# Worked Variants: An Antibody Fv Against a DUF7668 Domain Protein

Target, a DUF7668 domain-containing protein from Rhodospirillales: MAKATRFSLSDGERQAIADLVGVLARGAFEDLVRDGRAGRLSAAELKRVIAQYGRRLTELPGSAFDLADCYRLEDKPEKLAIDLPLWTVEDGRSDLTLSLTLQRMGSEIALRIDDLHVL

Starting binder, an antibody Fv with its heavy (H:) and light (L:) chains: VH: EVQLVESGGGLVQPDGSLRLSCAVSGYTFSPKYYHNWIRQAPGKGLEWVASVSIGAPPRYNPSVKGRITISRDDSKNTFYLQMNSLRAEDTAVYYCARGDLPFSTRGFTVWGQGTLVTVSS VL: DIQLTQSPSSLSASVGDRVTITCRASQSVKDVYFDRLNWYQQKPGKAPKLLIYAADFLQSGVPSRFSGSGSGTDFTLTISSLQPEDFATYYCQQHRNGIYTFGQGTKVEIK

Predicted starting complex, target first:
């Protein structure tokens, strides 16, 4: 029996994710830590993973969300799980994957990084 | 109908080279797929060899240690496995297989029939 | 590398039996909310066929008598009522860290 169901991101949710990725691409990791979107990851951890990957991140193209894997968790219905490949200058789509939790809070959303790794 | 067909297997001497091909039909390469070689020695289990996709760098099983190169030719709808410095342990049936993105389903969902490579002294 | 060990290496069972096969990972294959573990069936002379993904999701077209369970390092494939066409070797496979590995296989024979 499936423990999660698929969902679609709203335009606002896609924009919030694109904004977060823009901060990553600019290397402004302390901003993500300061506003809580880095989750349990430190600025040093984010910097290390991206540097070890060895490519320059870019902003997401509009088509990036066609490759997003989006699930609503059965036991955490307000938390939405997202896996999304990042884009790089050198290769376009990469296998460096951003894992996110998105939480819908009335008209607001909360977004945080759960992990960043090759998947 | 989506189809993957391997070719290029056969008998080869130790330290020789061989290029396998996987012809793809029923679709074209796109960022939503990754393409793979998986091998199986006679009477043994499955071993992933390499992956290629649009955008990402190729990935390799560490066990093939720079002797193997995976590549893709979009104009021919074909991807390849170049194998050099072949050894007896490279004797196997080689399957090509497609995996789909997004990442929750990173299983190999479409497979070819396999091509036998025999490395004999 | 994450090594996968299957148990048993082979088994014999009768049509209608419940069959269980286990897969143990040398380290966790759980990624945030999902276990990155798949199960395949391979019949003699044929390519493998995906049965289960993400530990417990049934692949499209696979009969409902197949199910997966487990989390972290310990996983089980269950066939609730073994059929004659289920003679095969079964493999678990992980994709947690971009390097894919398979278990050694479990051969299922009908008595």

Every structure and every binding outcome here is inferred by computation; none has been observed in an experiment. Binder residues carry the prefix H: or L: and are numbered sequentially along each chain. Residues without a prefix belong to the target.

## The site

The target surface mixes charge with greasy patches. D69, D83, D95, D114 and D115 supply negative charge, R6 and R93 supply positive charge, and L67, Y71, L73, P85 and L119 offer apolar or aromatic surface.

In the starting model, three binder arginines pair with acids: H:R59 with D95, L:R36 with D83, and L:R96 with D115. H:P31, H:S53 and H:I54 lie near R93. H:L101, H:P102 and H:F103, in the third heavy loop, cover mostly apolar ground, while L:Y33 and L:F34 rest against the strands. L:D31 hydrogen-bonds to H117 but also sits near D83 and D115, which share its negative charge.

This design is the first reference. Each variant is compared with the reference of the moment, and replaces it only if predicted to bind better.

## H:F103L/L:R36M/L:D56E

Q: Would H:F103L/L:R36M/L:D56E be a step backward for this binder?

A: Yes, predicted binding worsens greatly, and the reference stays. H:F103 had covered P85, T97 and L119; L:R36 had paired with D83 and touched L119; L:D56 only grazed M1 and K3. The variant's model has no dependable placement on the target. Methionine cannot replace arginine's charge opposite D83, which may contribute, though the three replacements are not separated.

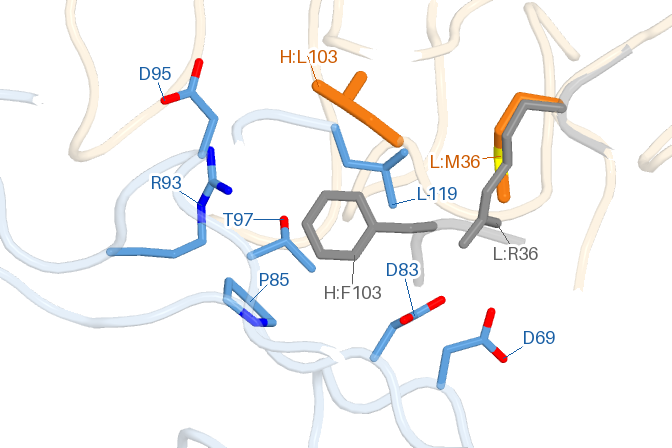
Close-up of H:F103L and L:R36M laid onto the earlier design's pose, with the old side chains gray, the new ones orange, and target residues D69, D83, P85, R93, D95, T97 and L119 blue. Only one of the repeated predictions is pictured each time, with dashes for its possible hydrogen bonds; the text follows the consensus of the predictions, so the two can differ.

## H:L101Y/L:K30F/L:R96Y

Q: Statement: H:L101Y/L:K30F/L:R96Y would impair recognition of the target. True?

A: True, recognition is predicted to be severely impaired, so the reference is kept. H:L101, in the third heavy loop, had rested on R93, and L:R96, in the third light loop, had formed a salt bridge with D115. L:K30, in the first light loop, had no lasting contact. No trustworthy binding pose emerges for the variant. Losing the positive charge facing D115 is a plausible factor, but the set cannot single it out.

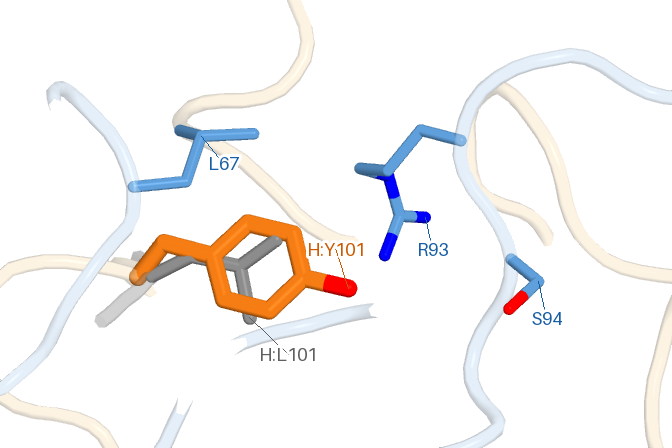
Close-up of H:L101Y laid onto the earlier design's pose, with target residues L67, R93 and S94.

## H:R59Y/H:P102A/L:F34M

Q: Suppose someone swapped in H:R59Y/H:P102A/L:F34M. Would that be an upgrade for binding?

A: No, a steep downgrade by prediction, and the reference is unchanged. H:R59, in the second heavy loop, had paired with D95. H:P102 had covered L67, A68 and D69, and L:F34 had sat against A4 and Y71. The new model gives no reliable contacts to compare. Tyrosine is uncharged and cannot keep the salt bridge to D95, which may explain part of the loss.

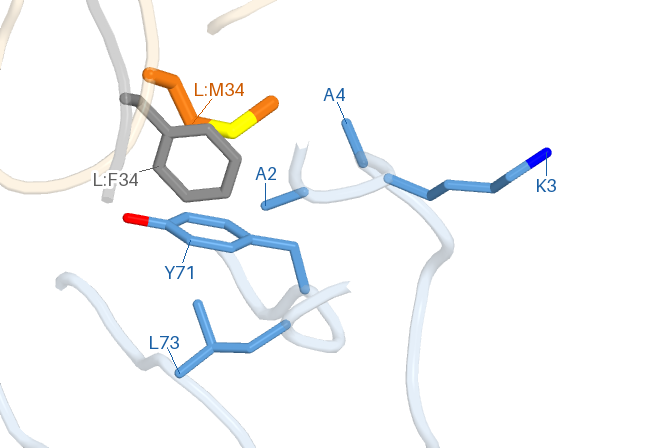
Close-up of L:F34M with target residues A2, K3, A4, Y71 and L73.

## H:G55W/H:P102V/L:R96S

Q: Does H:G55W/H:P102V/L:R96S sacrifice binding strength?

A: Yes, much of the predicted strength is sacrificed, and the reference stands. H:G55, in the second heavy loop, had only light contact with D91 and R93. H:P102 had covered L67, A68 and D69, while L:R96 had held D115 through opposite charge. The variant cannot be placed with confidence. Tryptophan is far larger than glycine, so crowding near R93 is one possible cause; the lost charge of L:R96 is another.

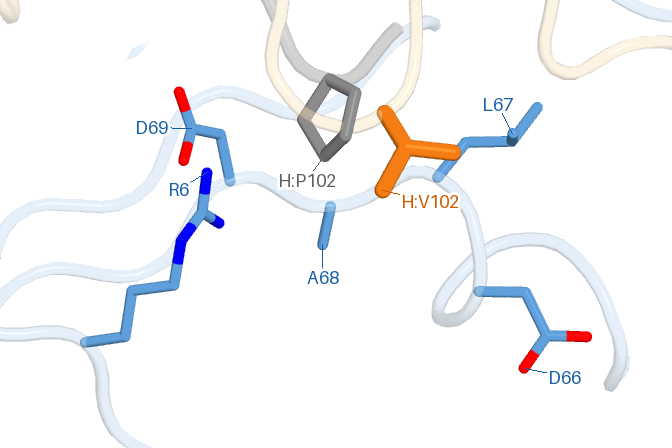
Close-up of H:P102V laid onto the earlier design's pose, with target residues R6, D66, L67, A68 and D69.

## H:I54L/L:R96P/L:N97L

Q: Does the H:I54L/L:R96P/L:N97L variant bind the target less well than the reference?

A: Yes, far less well in the prediction, so nothing is carried forward. H:I54 had used its backbone to hydrogen-bond to R93, L:R96 had paired with D115, and L:N97 had brushed V118. The model offers no firm view of where the new residues go. Proline has no charge to offer D115, which may matter, but the neighboring L:N97L also changes this loop and its effect is not isolated.

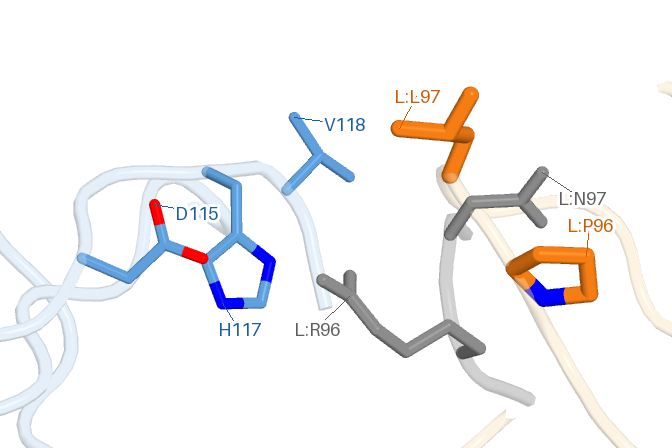
Close-up of L:R96P and L:N97L laid onto the earlier design's pose, with target residues D115, H117 and V118.

## H:G55R/H:F103L/L:Y33F

Q: Would H:G55R/H:F103L/L:Y33F be a step backward for this binder?

A: Yes, a large one by prediction, and the reference remains in place. H:G55 had lain lightly beside D91 and R93, and H:F103 had covered P85, T97 and L119. L:Y33, in the first light loop, had touched L73 and A81 and hydrogen-bonded to T101. The variant yields no settled pose. Phenylalanine lacks the hydroxyl that could serve T101, and an arginine at H:55 may repel R93; either could contribute.

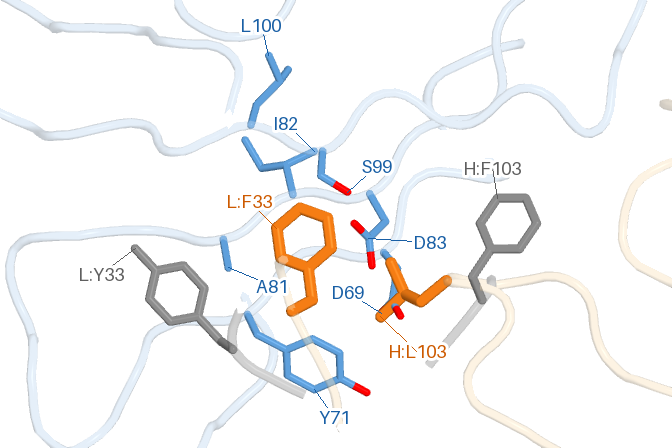
Close-up of L:Y33F and H:F103L laid onto the earlier design's pose, with target residues D69, Y71, A81, I82, D83, S99 and L100.

## H:A56V/H:P102A/L:D31T

Q: Statement: H:A56V/H:P102A/L:D31T would impair recognition of the target. True?

A: Not true; recognition is predicted to improve clearly, and this variant becomes the reference. H:V56 keeps the contacts with S94 and D95 and adds R93. H:A102 retains L67, gives up A68 and D69, and gains a backbone hydrogen bond to R6. L:T31 loses the hydrogen bond to H117 but also removes a negative charge from beside D83 and D115, a likely benefit. H:F103 moves from P85, T97 and L119 to R6. The gain belongs to the set, not to any one replacement.

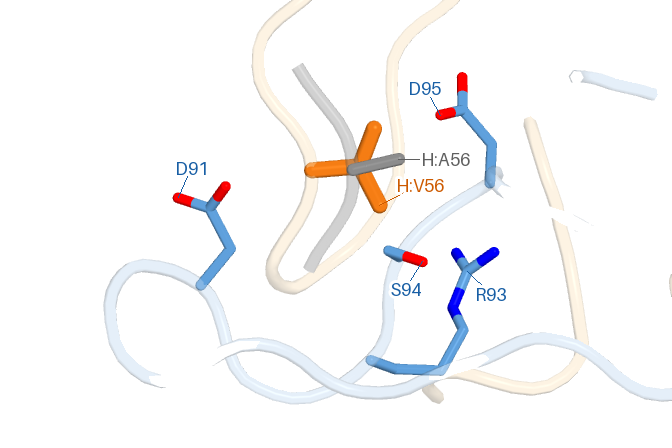
Close-up of H:A56V with target residues D91, R93, S94 and D95.

## H:P31I/H:G55Y/L:D35E

Q: Suppose someone swapped in H:P31I/H:G55Y/L:D35E. Would that be an upgrade for binding?

A: No, a severe downgrade is predicted, and the H:V56/H:A102/L:T31 design stays as the reference. H:P31, in the first heavy loop, had rested on R93 and hydrogen-bonded to it through its backbone. H:G55 had skimmed D91, G92 and R93, and L:D35 had come near M1. The variant's placement is too uncertain to read. As with tryptophan, a bulky tyrosine at H:55 may crowd the surface around R93.

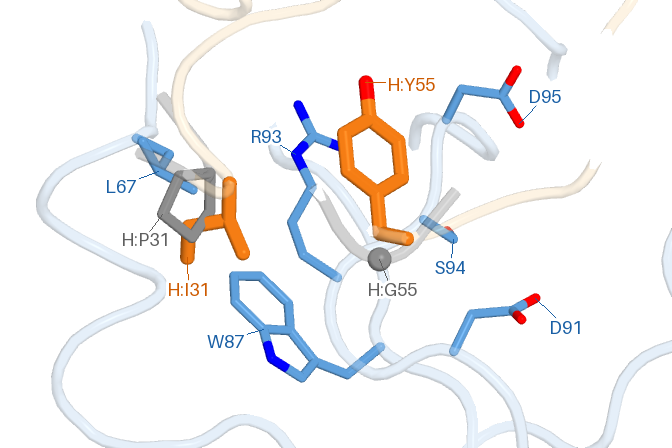
Close-up of H:G55Y and H:P31I with target residues L67, W87, D91, R93, S94 and D95.

## H:P31E/H:L101M/L:R36K

Q: Does H:P31E/H:L101M/L:R36K sacrifice binding strength?

A: Yes, predicted strength falls sharply, and the reference holds. H:P31 had met R93, H:L101 had covered P85 and R93, and L:R36 had paired with D83 while touching L119. No dependable new contacts can be described. The contacts do not explain this result: glutamate should suit R93, methionine is still apolar, and lysine keeps the positive charge facing D83.

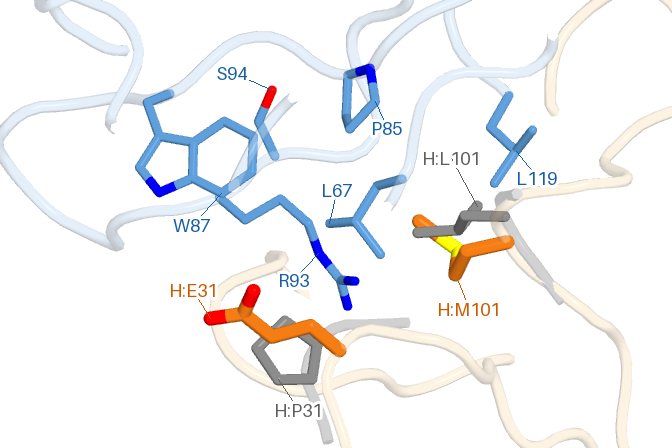
Close-up of H:L101M and H:P31E with target residues L67, P85, W87, R93, S94 and L119.

## H:G55L/H:P57R/H:F103L

Q: Does the H:G55L/H:P57R/H:F103L variant bind the target less well than the reference?

A: Yes, much less well by prediction, and the reference is retained. H:G55 had made slight contact with D91, G92 and R93, H:P57 had hovered near R55 and D91, and H:F103 had rested on R6. The model does not commit to a pose. Leucine is again bulkier than glycine at H:55, so crowding is a fair guess, though not one this combination can test.

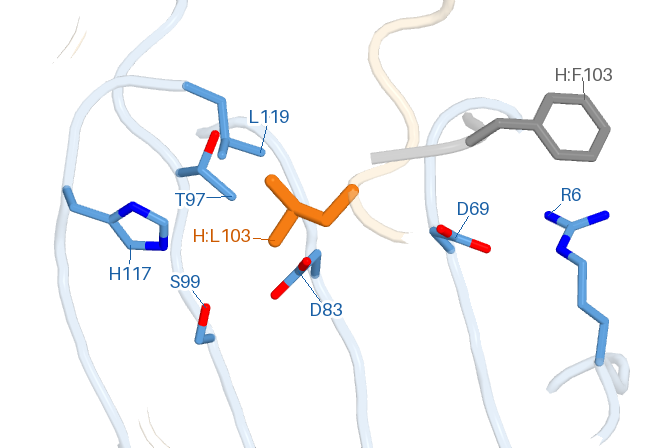
Close-up of H:F103L laid onto the earlier design's pose, with target residues R6, D69, D83, T97, S99, H117 and L119.

## H:R59K/L:F34I/L:D56N

Q: Would H:R59K/L:F34I/L:D56N be a step backward for this binder?

A: No, more like standing still: predicted binding is about the same, and the reference is not replaced. H:K59 keeps the salt bridge to D95 and adds a hydrogen bond to the backbone of L119, probably because lysine preserves the positive charge. L:I34 keeps Y71 but loses A81, and L:N56 touches M1 more weakly. The L:R96 salt bridge with D115 also disappears, yet the overall prediction holds level.

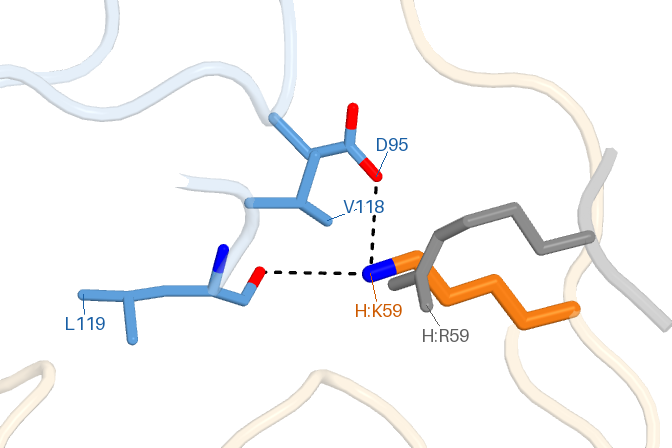
Close-up of H:R59K with target residues D95, V118 and L119.

## H:P31E/H:L101R/H:G107I

Q: Statement: H:P31E/H:L101R/H:G107I would impair recognition of the target. True?

A: Not true; recognition is predicted to improve by a large margin, and this variant becomes the reference. H:E31 keeps R93 and adds contact with L67. H:R101 pairs with D69, hydrogen-bonds to the backbone of L67, and touches P85 and L119. H:I107, like the glycine before it, has no lasting target contact. The binder also shifts on the surface, and H:R106 gains a salt bridge with D95. Added positive charge near the acids is a likely help, but the shared shift prevents assigning credit.

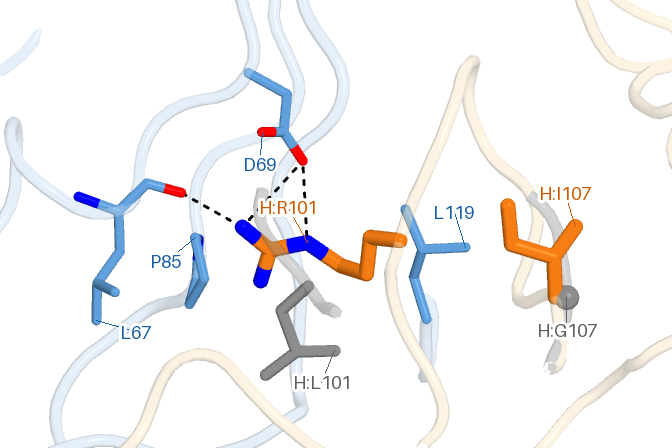
Close-up of H:L101R and H:G107I, with the old binder laid onto the new pose and target residues L67, D69, P85 and L119.

## L:V32T/L:Y33F/L:N97M

Q: Suppose someone swapped in L:V32T/L:Y33F/L:N97M. Would that be an upgrade for binding?

A: No, a marked downgrade is predicted, and the reference with H:E31, H:R101 and H:I107 stays. L:T32 still touches D114, and L:M97 makes fuller contact with V118 than asparagine did. L:F33 keeps L73 and A81 but loses the hydrogen bond to T101, as expected without tyrosine's hydroxyl. That loss may matter, though H:R101 also lets go of L119.

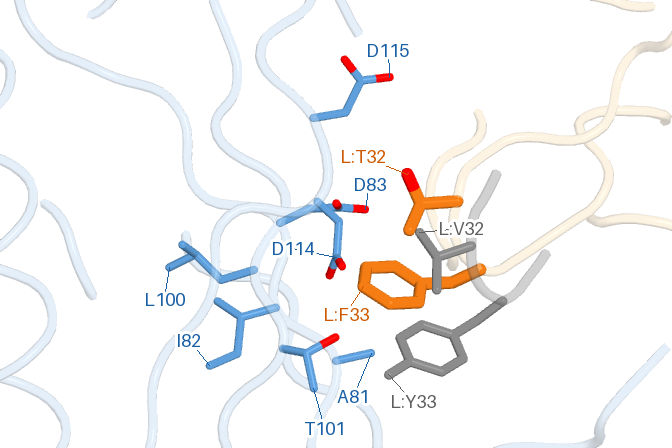
Close-up of L:Y33F and L:V32T with target residues A81, I82, D83, L100, T101, D114 and D115.

## H:A102S/L:Y33W/L:N97Q

Q: Does H:A102S/L:Y33W/L:N97Q sacrifice binding strength?

A: Yes, a great deal of it in the prediction, so the reference does not change. H:S102 stays lightly placed near R6 and Y71 and comes close to D69, while L:Q97 brushes V118 much as asparagine did. L:W33 keeps L73, A81 and the hydrogen bond to T101, and spreads onto K76 and K79. These contacts do not account for the drop; more contact does not guarantee better predicted binding.

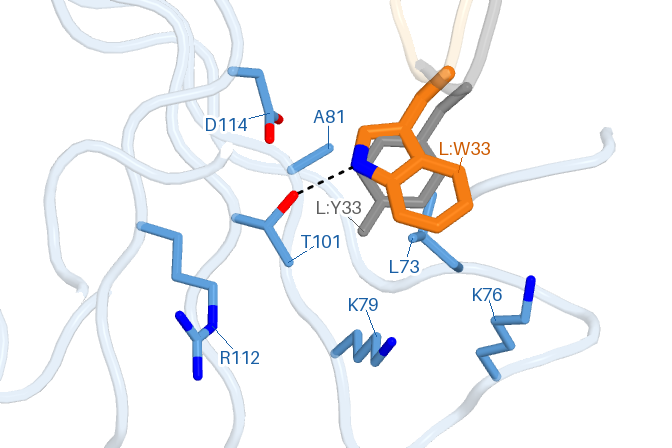
Close-up of L:Y33W with target residues L73, K76, K79, A81, T101, R112 and D114.

## H:Y34R/H:F103Q/L:F57L

Q: Does the H:Y34R/H:F103Q/L:F57L variant bind the target less well than the reference?

A: No, it is predicted to bind clearly better, and it becomes the reference. H:Y34 had hydrogen-bonded to R93 and the backbone of L119; H:R34 instead pairs with D95, a natural match of charges. H:Q103 gives up A4 and Y71 for a glancing approach to D69, and L:L57 loses contact with K3. The pose shifts again, and H:E31 now forms a salt bridge with R93. The new charge pairs may outweigh the lost contacts, but the replacements remain unseparated.

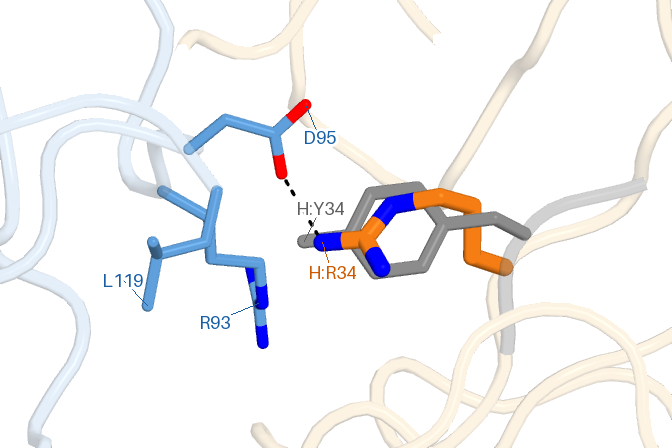
Close-up of H:Y34R with target residues R93, D95 and L119.

## The final design

The last variant is the overall best, and is predicted to bind far better than the starting design.

Final binder, heavy and light chains: VH: EVQLVESGGGLVQPDGSLRLSCAVSGYTFSEKYRHNWIRQAPGKGLEWVASVSIGVPPRYNPSVKGRITISRDDSKNTFYLQMNSLRAEDTAVYYCARGDRAQSTRIFTVWGQGTLVTVSS VL: DIQLTQSPSSLSASVGDRVTITCRASQSVKTVYFDRLNWYQQKPGKAPKLLIYAADLLQSGVPSRFSGSGSGTDFTLTISSLQPEDFATYYCQQHRNGIYTFGQGTKVEIK

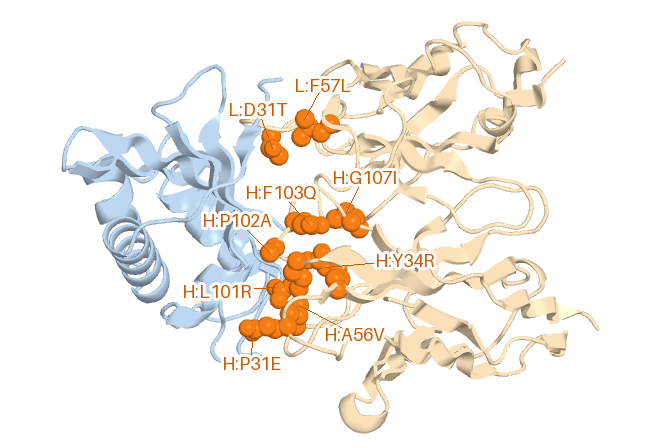
The whole final complex, with the target pale blue, the binder pale orange, and the side chains that differ from the start shown as orange spheres.

## What this target wants from a binder

The predictions favor matching the target's charges. Around D95, they favor positive side chains: H:R34, H:R59 and H:R101 all pair with it in the final model. At H:59, lysine holds level in a mixed variant, while tyrosine appears in a much weaker one. Near R93, a negative residue at H:31 looks suitable, but H:P31E appears in both a failing and a successful set, so its surroundings matter.

On the light chain, L:R36 faces D83 and L:R96 faces D115. Keeping both arginines is the cautious choice, since every set replacing either does far worse. Even so, lysine at L:36 does not rescue its set, and one variant holds level without the L:R96 salt bridge. L:Y33 combines an aromatic face for L73 and A81 with a hydrogen bond to T101; both phenylalanine and tryptophan occur only in weaker variants. At L:31, uncharged threonine avoids placing another negative charge beside D83 and D115.

The predictions advise against large side chains at H:55, where tryptophan, arginine, tyrosine and leucine all appear in much weaker sets. They are less clear about H:102, where alanine appears in both weak and strong sets, and H:103, where leucine fares badly but glutamine belongs to the best design. Because replacements always came together, these are preferences to test one at a time, not settled rules.